The target is a DUF4189 domain-containing protein from Fusarium, possibly just one domain of it: MKLTLFTNAALAIPFLTGALAAPAQDGLEDKRAIDCSFEVKYQKDWVESGLDRYRFQLITNPRNDQHLKTYCDLYLGMVGFTINNQCFWGDAYYLDSSGARGPAGQKAVQDANNKACDDFEVITGCRTIRSF

The starting design is an 80-residue minibinder: QTKPKRYYEILLRLLNAKSSSKKQKKARIKAARRYIKAEGGDKKFQKAFAEALEFYENNGSKEKAKKLLEKYLKEIEKEQ

In silico complex, binder last:
């Protein structure tokens, strides 16, 4: 009964093959896609001054220091949700940001990064990799 | 010198981007100005882009900001 019907339920597969014909190649053909990525990568968190403080590494590929500055501008412009936001060079480029202790502060920091990533994609056309 | 359609597309994406607050809108516009300035390019186009964003920010019409930039792009193309 179900032996071959799941092969028939693979009928959704023919729809997939039809869909494969067009969309995968748009970015390669007509439009010069921006070949870049920007990763926001969680590094660590700690308690500082009664708050949860988070560090993220910001990673450009290919390397683009203007993209680091652009992201920082976007994140720091949202200061009303997070506190003491700082971007700096160490052994890599980092963003430190504080939120309330516990899950609410974590959410505030995640939301700020998601909004900054959304705006970064709008401005630069690069894709973002959200590892937080 | 270039006349990058990309900057026009950036403006269109900015005008259509969702914004939850006036503060986020200002931060987005500031970041876009600095990004476009750092990318370099034709000085007349940079000025036109900055004026279109300033008009949009101060006067609040997406369509007028778009038309202003389109007019300047055409004018710059004619001079070249």
């Amino acid at each position: 009964m179900k032996l071959t019907l799941f092969t028939n339920a693979a009928l959704a597969i023919p729809f997939l093959t039809g869909a494969l014909a067009a969309p995968a190649q748009d970015g390669l053909e007509d439009k010069r896609a921006i070949d870049c990525s920007f990763e926001v990568k969680y590094q660590k968190d700690w308690v500082e001054s009664g708050l949860d403080r988070y560090r993220f590494q910001l990673i450009t590929n290919p390397r683009n220091d203007q993209h680091l500055k652009t992201y920082c501008d976007l994140y720091l412009g949202m200061v009303g949700f997070t506190i003491n936001n700082q971007c700096f060079w160490g052994d890599a480029y980092y963003l430190d940001s504080s939120g309330a202790r516990g899950p609410a502060g974590q959410k505030a920091v995640q939301d700020a990064n998601n909004k900054a990533c959304d705006d970064f994609e709008v401005i630069t056309g690069c894709r973002t990799i959200r590892s937080f | 010198q270039t006349k990058p359609k990309r900057y026009y597309e950036i403006l269109l994406r900015l005008l259509n981007a969702k914004s939850s607050s006036k503060k986020q809108k200002k931060a987005r516009i500031k970041a876009a100005r600095r990004y476009i300035k750092a990318e370099g390019g034709d000085k007349k186009f940079q000025k036109a882009f900055a004026e279109a964003l300033e008009f949009y920010e101060n006067n609040g019409s997406k369509e007028k900001a778009k038309k202003l930039l389109e007019k300047y792009l055409k004018e710059i193309e004619k001079e070249q």

The site is mostly helical. It combines the target's hydrophobic Leu74, Met78, Val79, Val122 and Ile123 with its acidic Asp73 and Asp119 and polar Gln66 and His67. The binder lays its second helix across this surface, while its first helix and the following loop touch target Val122. All structures and binding effects here are computational predictions, with no experimental measurements behind them.

## Step 1: K23H

K23H, in the binder's second helix, is favored by the calculation and is carried forward. Histidine rests against target Val79, as lysine did, and binder Gln24 gains a contact with target Lys115. A compact, mostly neutral ring may suit the hydrophobic valine better than a flexible, charged chain.

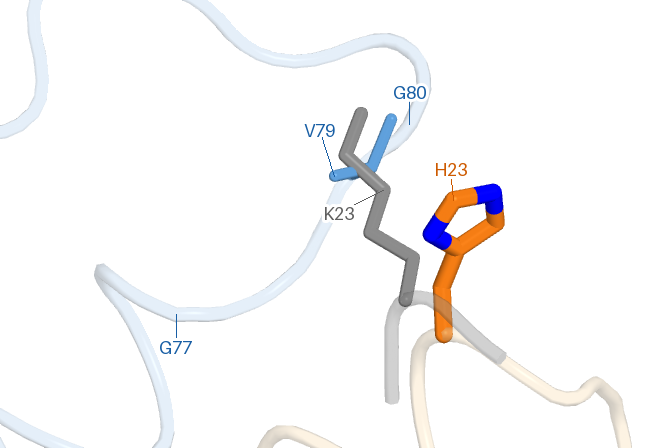
K23H, with the old side chain gray, the new one orange, and target Gly77, Val79 and Gly80 blue. The close-ups each come from a single predicted structure, whose polar contacts are dashed; the text goes by what most predictions agree on, which may be fewer bonds.

## Step 2: E9N and E77R

With E9N in the first helix and E77R in the fourth, predicted affinity is much lower. Neither position holds a steady target contact before or after, yet the binder shifts. Its Arg13 loses hydrogen bonds to the backbone of target Val122 and Ile123, and its Ala17 leaves Val122. The effect appears indirect and cannot be assigned to either mutation.

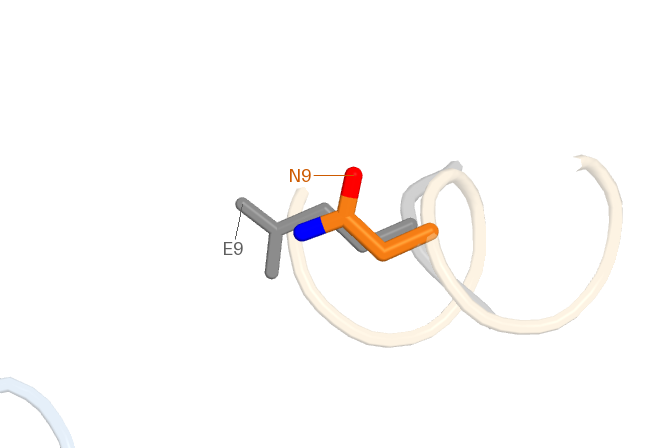
E9N, with no target residue near enough to draw.

## Step 3: A31V

The calculation strongly disfavors A31V, in the middle of the second helix. The original alanine sits against target Leu74, whereas the variant cannot be placed reliably on the target. A branched side chain may fit poorly here with the rest of the helix as it stands.

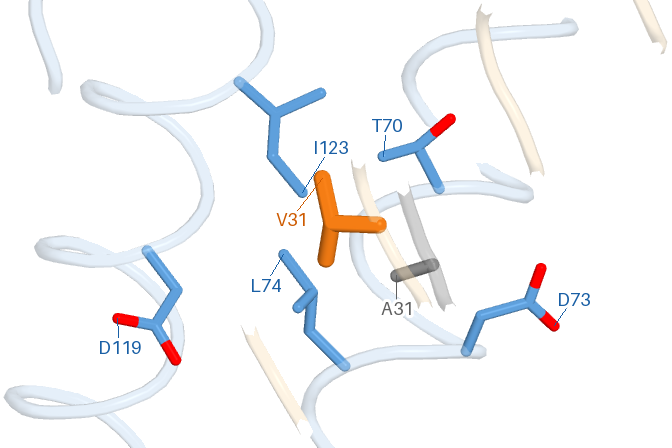
A31V overlaid on the earlier pose, near target Thr70, Leu74 and Ile123.

## Step 4: K5Q

K5Q removes a positive charge from the first helix, and predicted affinity is much lower. The binder moves, although neither lysine nor glutamine steadily touches the target. The contacts do not explain this loss.

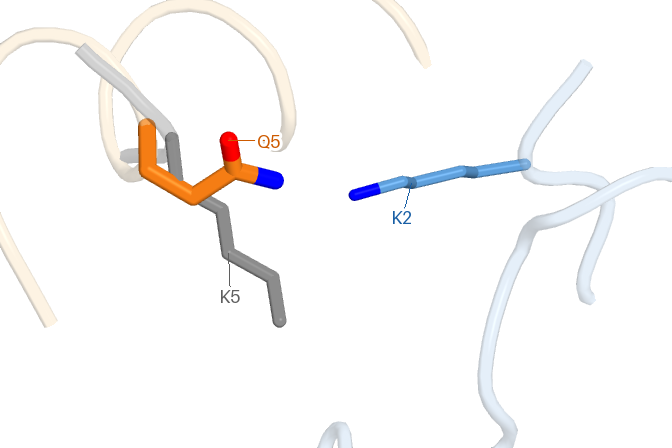
K5Q, shown with target Lys2.

## Step 5: K5Q, E9I and A27L

Combining K5Q and E9I in the first helix with A27L in the second is disfavored by the calculation. Where binder Ala27 touches only target Gly77, leucine also reaches Leu74 and Met78, and binder His23 gains a hydrogen bond to that glycine's backbone. However, the pose shifts, separating binder Gln24 from target Lys115 and binder Tyr35 from target Thr70. Positions 5 and 9 stay off the interface, but K5Q, costly alone, may be masking useful packing.

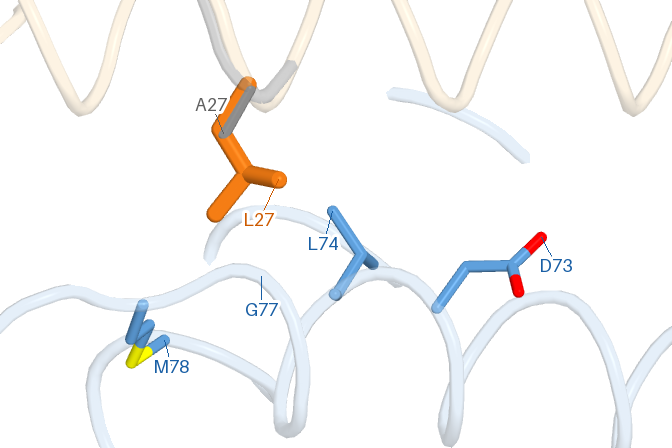
A27L beside target Leu74, Gly77 and Met78.

## Step 6: A27L and A31V

Pairing A27L with A31V gives higher predicted affinity, and both join His23 in the best design so far. Binder Leu27 again spans target Leu74, Gly77 and Met78, and the His23 hydrogen bond returns. Binder Val31 extends alanine's contact with target Leu74 to Thr70, Asp73 and Ile123.

Only Leu27 separates this design from the one in step 3, so the valine's effect depends on its neighbor one helical turn away. Perhaps leucine seats the helix so that both side chains can cover the hydrophobic patch.

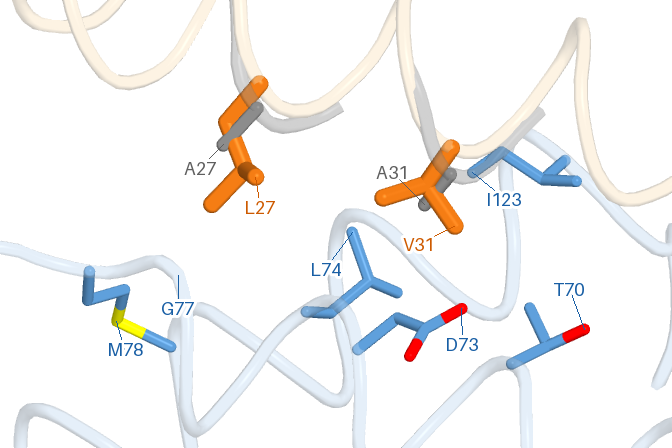
A27L and A31V with target Thr70, Leu74, Gly77, Met78 and Ile123.

## Step 7: L15I, R28L and V31T

Predicted affinity is lower with L15I, R28L and V31T. Binder Leu28 adds a contact with target Val122 but gives up arginine's salt bridge to target Asp119. Binder Thr31, similar to valine in shape but more polar, keeps target Leu74 and Ile123 while losing Thr70 and Asp73. Either loss could matter, and position 15 has no steady target contact in either form.

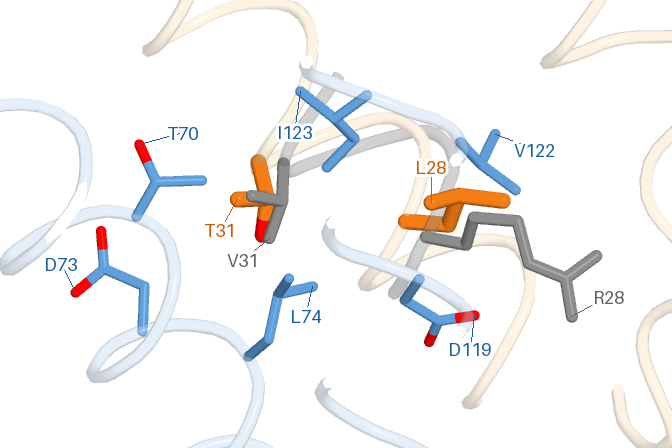
R28L and V31T among target Leu74, Asp119, Val122 and Ile123.

## Step 8: R28N and V31A

R28N with V31A is strongly disfavored by the calculation, and no dependable binding arrangement emerges. Asparagine lacks the charge and reach that pair binder Arg28 with target Asp119, while alanine offers less surface to target Leu74 and Ile123. The pair probably weakens charge pairing and packing at once.

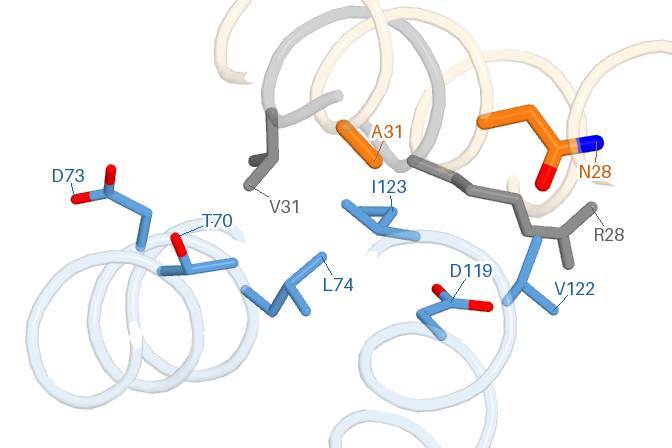
R28N and V31A overlaid on the earlier pose, near target Leu74, Asp119 and Ile123.

## Step 9: L27I and E39A

L27I and E39A together give much lower predicted affinity, leaving the binder's placement uncertain. Isoleucine branches closer to the backbone than leucine and may not reproduce its fit over target Leu74, Gly77 and Met78. Binder Glu39 only grazes target Gln66, though its replacement could also contribute.

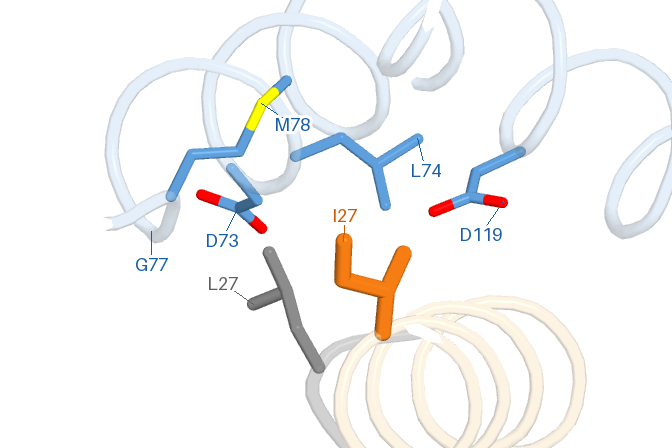
L27I overlaid on the earlier pose, beside target Leu74, Gly77 and Met78.

## Step 10: Q24E, R28L and E39L

The calculation strongly disfavors Q24E, R28L and E39L together, and finds no reliable pose. In the best design so far, target Asp119 takes a hydrogen bond from binder Gln24 and a salt bridge from binder Arg28. Removing the positive partner and adding a negative one plausibly turns attraction into repulsion. The part played by E39L, at the interface edge, is not isolated.

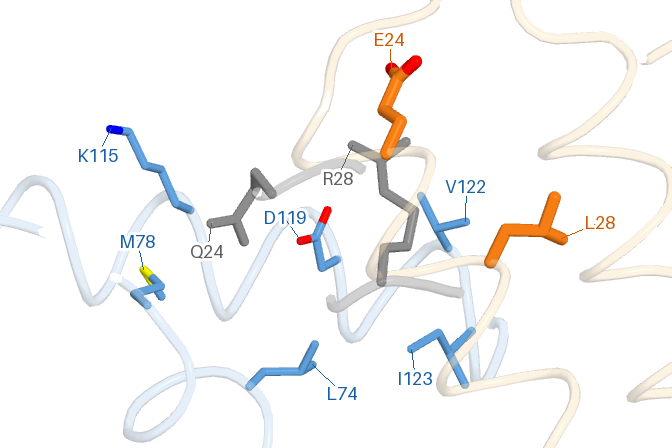
Q24E and R28L overlaid on the earlier pose, near target Met78, Lys115 and Asp119.

## Step 11: V31I and R34Y

With V31I and R34Y, predicted affinity is far lower. Binder Arg34's salt bridge to target Asp73 disappears, and tyrosine finds no steady partner. The larger binder Ile31 trades target Thr70 and Asp73 for Asp119. The binder also shifts, and its His23 loses target Gly77 and Val79. Crowding, the lost charge pair or both could be responsible.

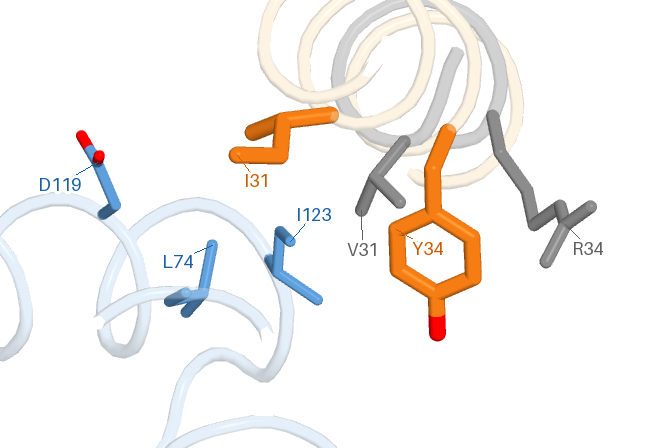
V31I and R34Y with target Leu74, Asp119 and Ile123.

## Step 12: L27R and R28A

L27R and R28A effectively move an arginine back one position, a change the calculation strongly disfavors. There is no trustworthy pose to inspect. A likely difficulty is that a charge now faces target Leu74 and Met78, while target Asp119 loses its salt bridge.

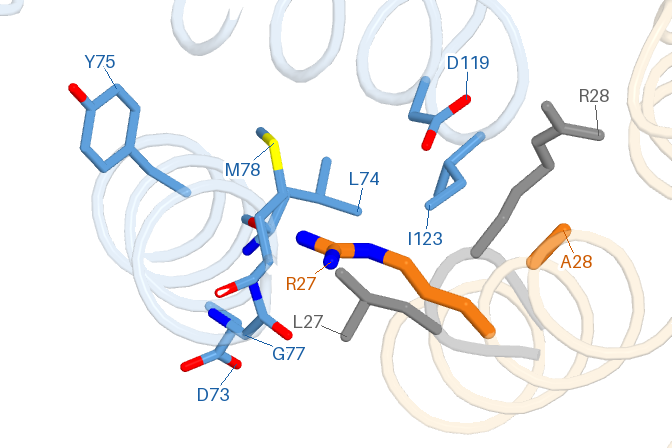
L27R and R28A overlaid on the earlier pose, near target Leu74, Met78 and Asp119.

## Step 13: Q24A and E39L

Q24A plus E39L yields much lower predicted affinity. Alanine cannot make glutamine's hydrogen bond to target Asp119, and the binder adopts a different pose, its Ala24 brushing target Asp73 and its Leu39 meeting target Leu20, outside the site. This suggests that Gln24 helps orient the binder, though the two mutations are not tested separately.

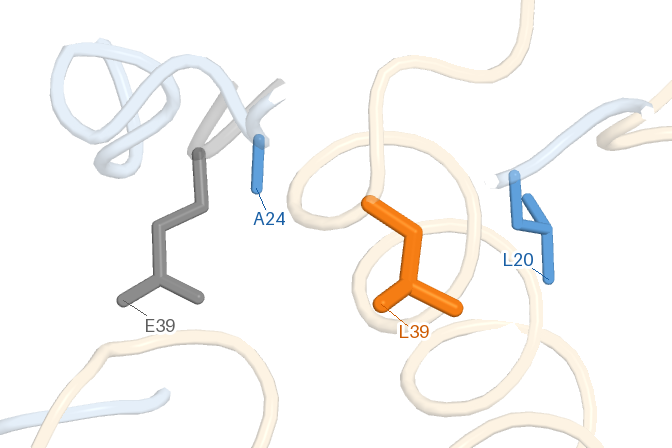
E39L beside target Leu20 and Ala24.

## Step 14: L11F, A38G and E39L

L11F, A38G and E39L are together favored by the calculation, and all enter the best design so far. Binder Phe11, like the leucine it replaces in the first helix, has no steady target contact. Binder Gly38 only skims target Gln66, which alanine rested against, and Leu39 touches it as lightly as glutamate did. The pose shifts, but these contacts do not explain the gain, and no single mutation can take the credit.

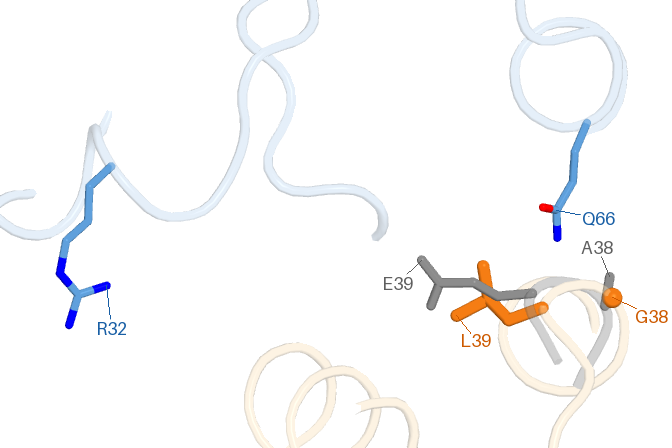
A38G and E39L with target Arg32 and Gln66.

## Step 15: E9I, Q24S and K44A

Predicted affinity is much lower with E9I, Q24S and K44A, and the binder has no well-defined placement. Binder Gln24 lies against target Met78 and hydrogen bonds to target Asp119, and serine may be too short to do both. Binder Glu9 and Lys44, the latter in the third helix, have no steady target contacts, but indirect effects remain possible.

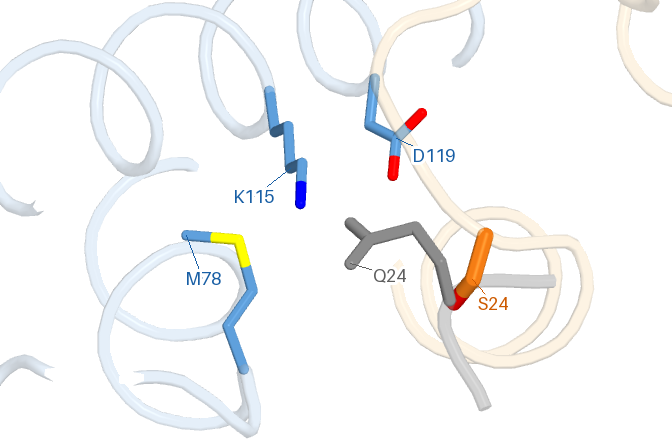
Q24S overlaid on the earlier pose, near target Met78, Lys115 and Asp119.

## Step 16: A32M

A32M is strongly disfavored by the calculation. Binder Ala32 fits against target Ile123, while the methionine variant cannot be positioned with confidence. The space probably has too little room for a long side chain, even a hydrophobic one.

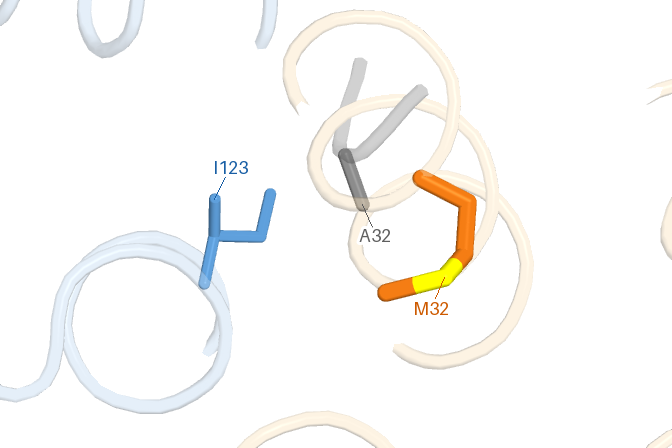
A32M overlaid on the earlier pose, next to target Ile123.

## What this target wants

The best design overall comes from step 14 and carries L11F, K23H, A27L, A31V, A38G and E39L. Its predicted affinity is much higher than the starting design's, and its interface is modelled with confidence.

Its sequence is: QTKPKRYYEIFLRLLNAKSSSKHQKKLRIKVARRYIKGLGGDKKFQKAFAEALEFYENNGSKEKAKKLLEKYLKEIEKEQ

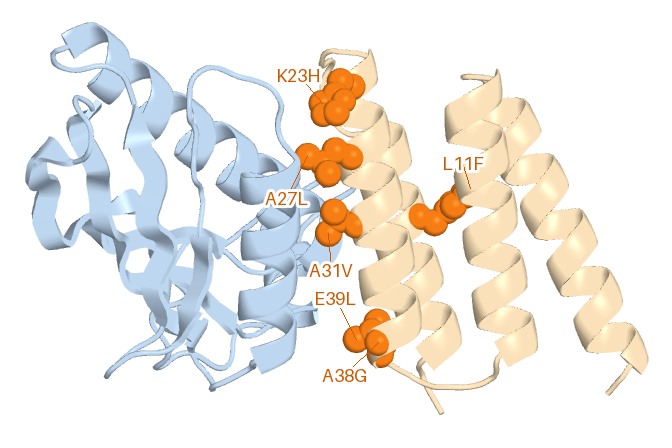
The final complex, with the target pale blue, the binder pale orange and side chains that differ from the start as orange spheres.

The predictions favor a helix with a closely fitted hydrophobic center: binder Leu27 and Val31 together over target Leu74, and a small Ala32 against target Ile123. Around it they favor polar partners, with binder His23 bonding to the backbone of target Gly77, binder Gln24 and Arg28 meeting target Asp119, and binder Arg34 pairing with target Asp73. Binder Arg13, Leu14 and Ala17 cover target Val122, and binder Tyr35 hydrogen bonds to target Gln66 and His67, though no step tests alternatives there.

The predictions disfavor methionine at binder position 32 and Val31 without Leu27. On the less direct evidence of combined mutations, they also argue against isoleucine or arginine at 27 and against removing the partners of either target aspartate. Even positions off the interface, such as binder Lys5, deserve care, since changing them can shift the modelled pose.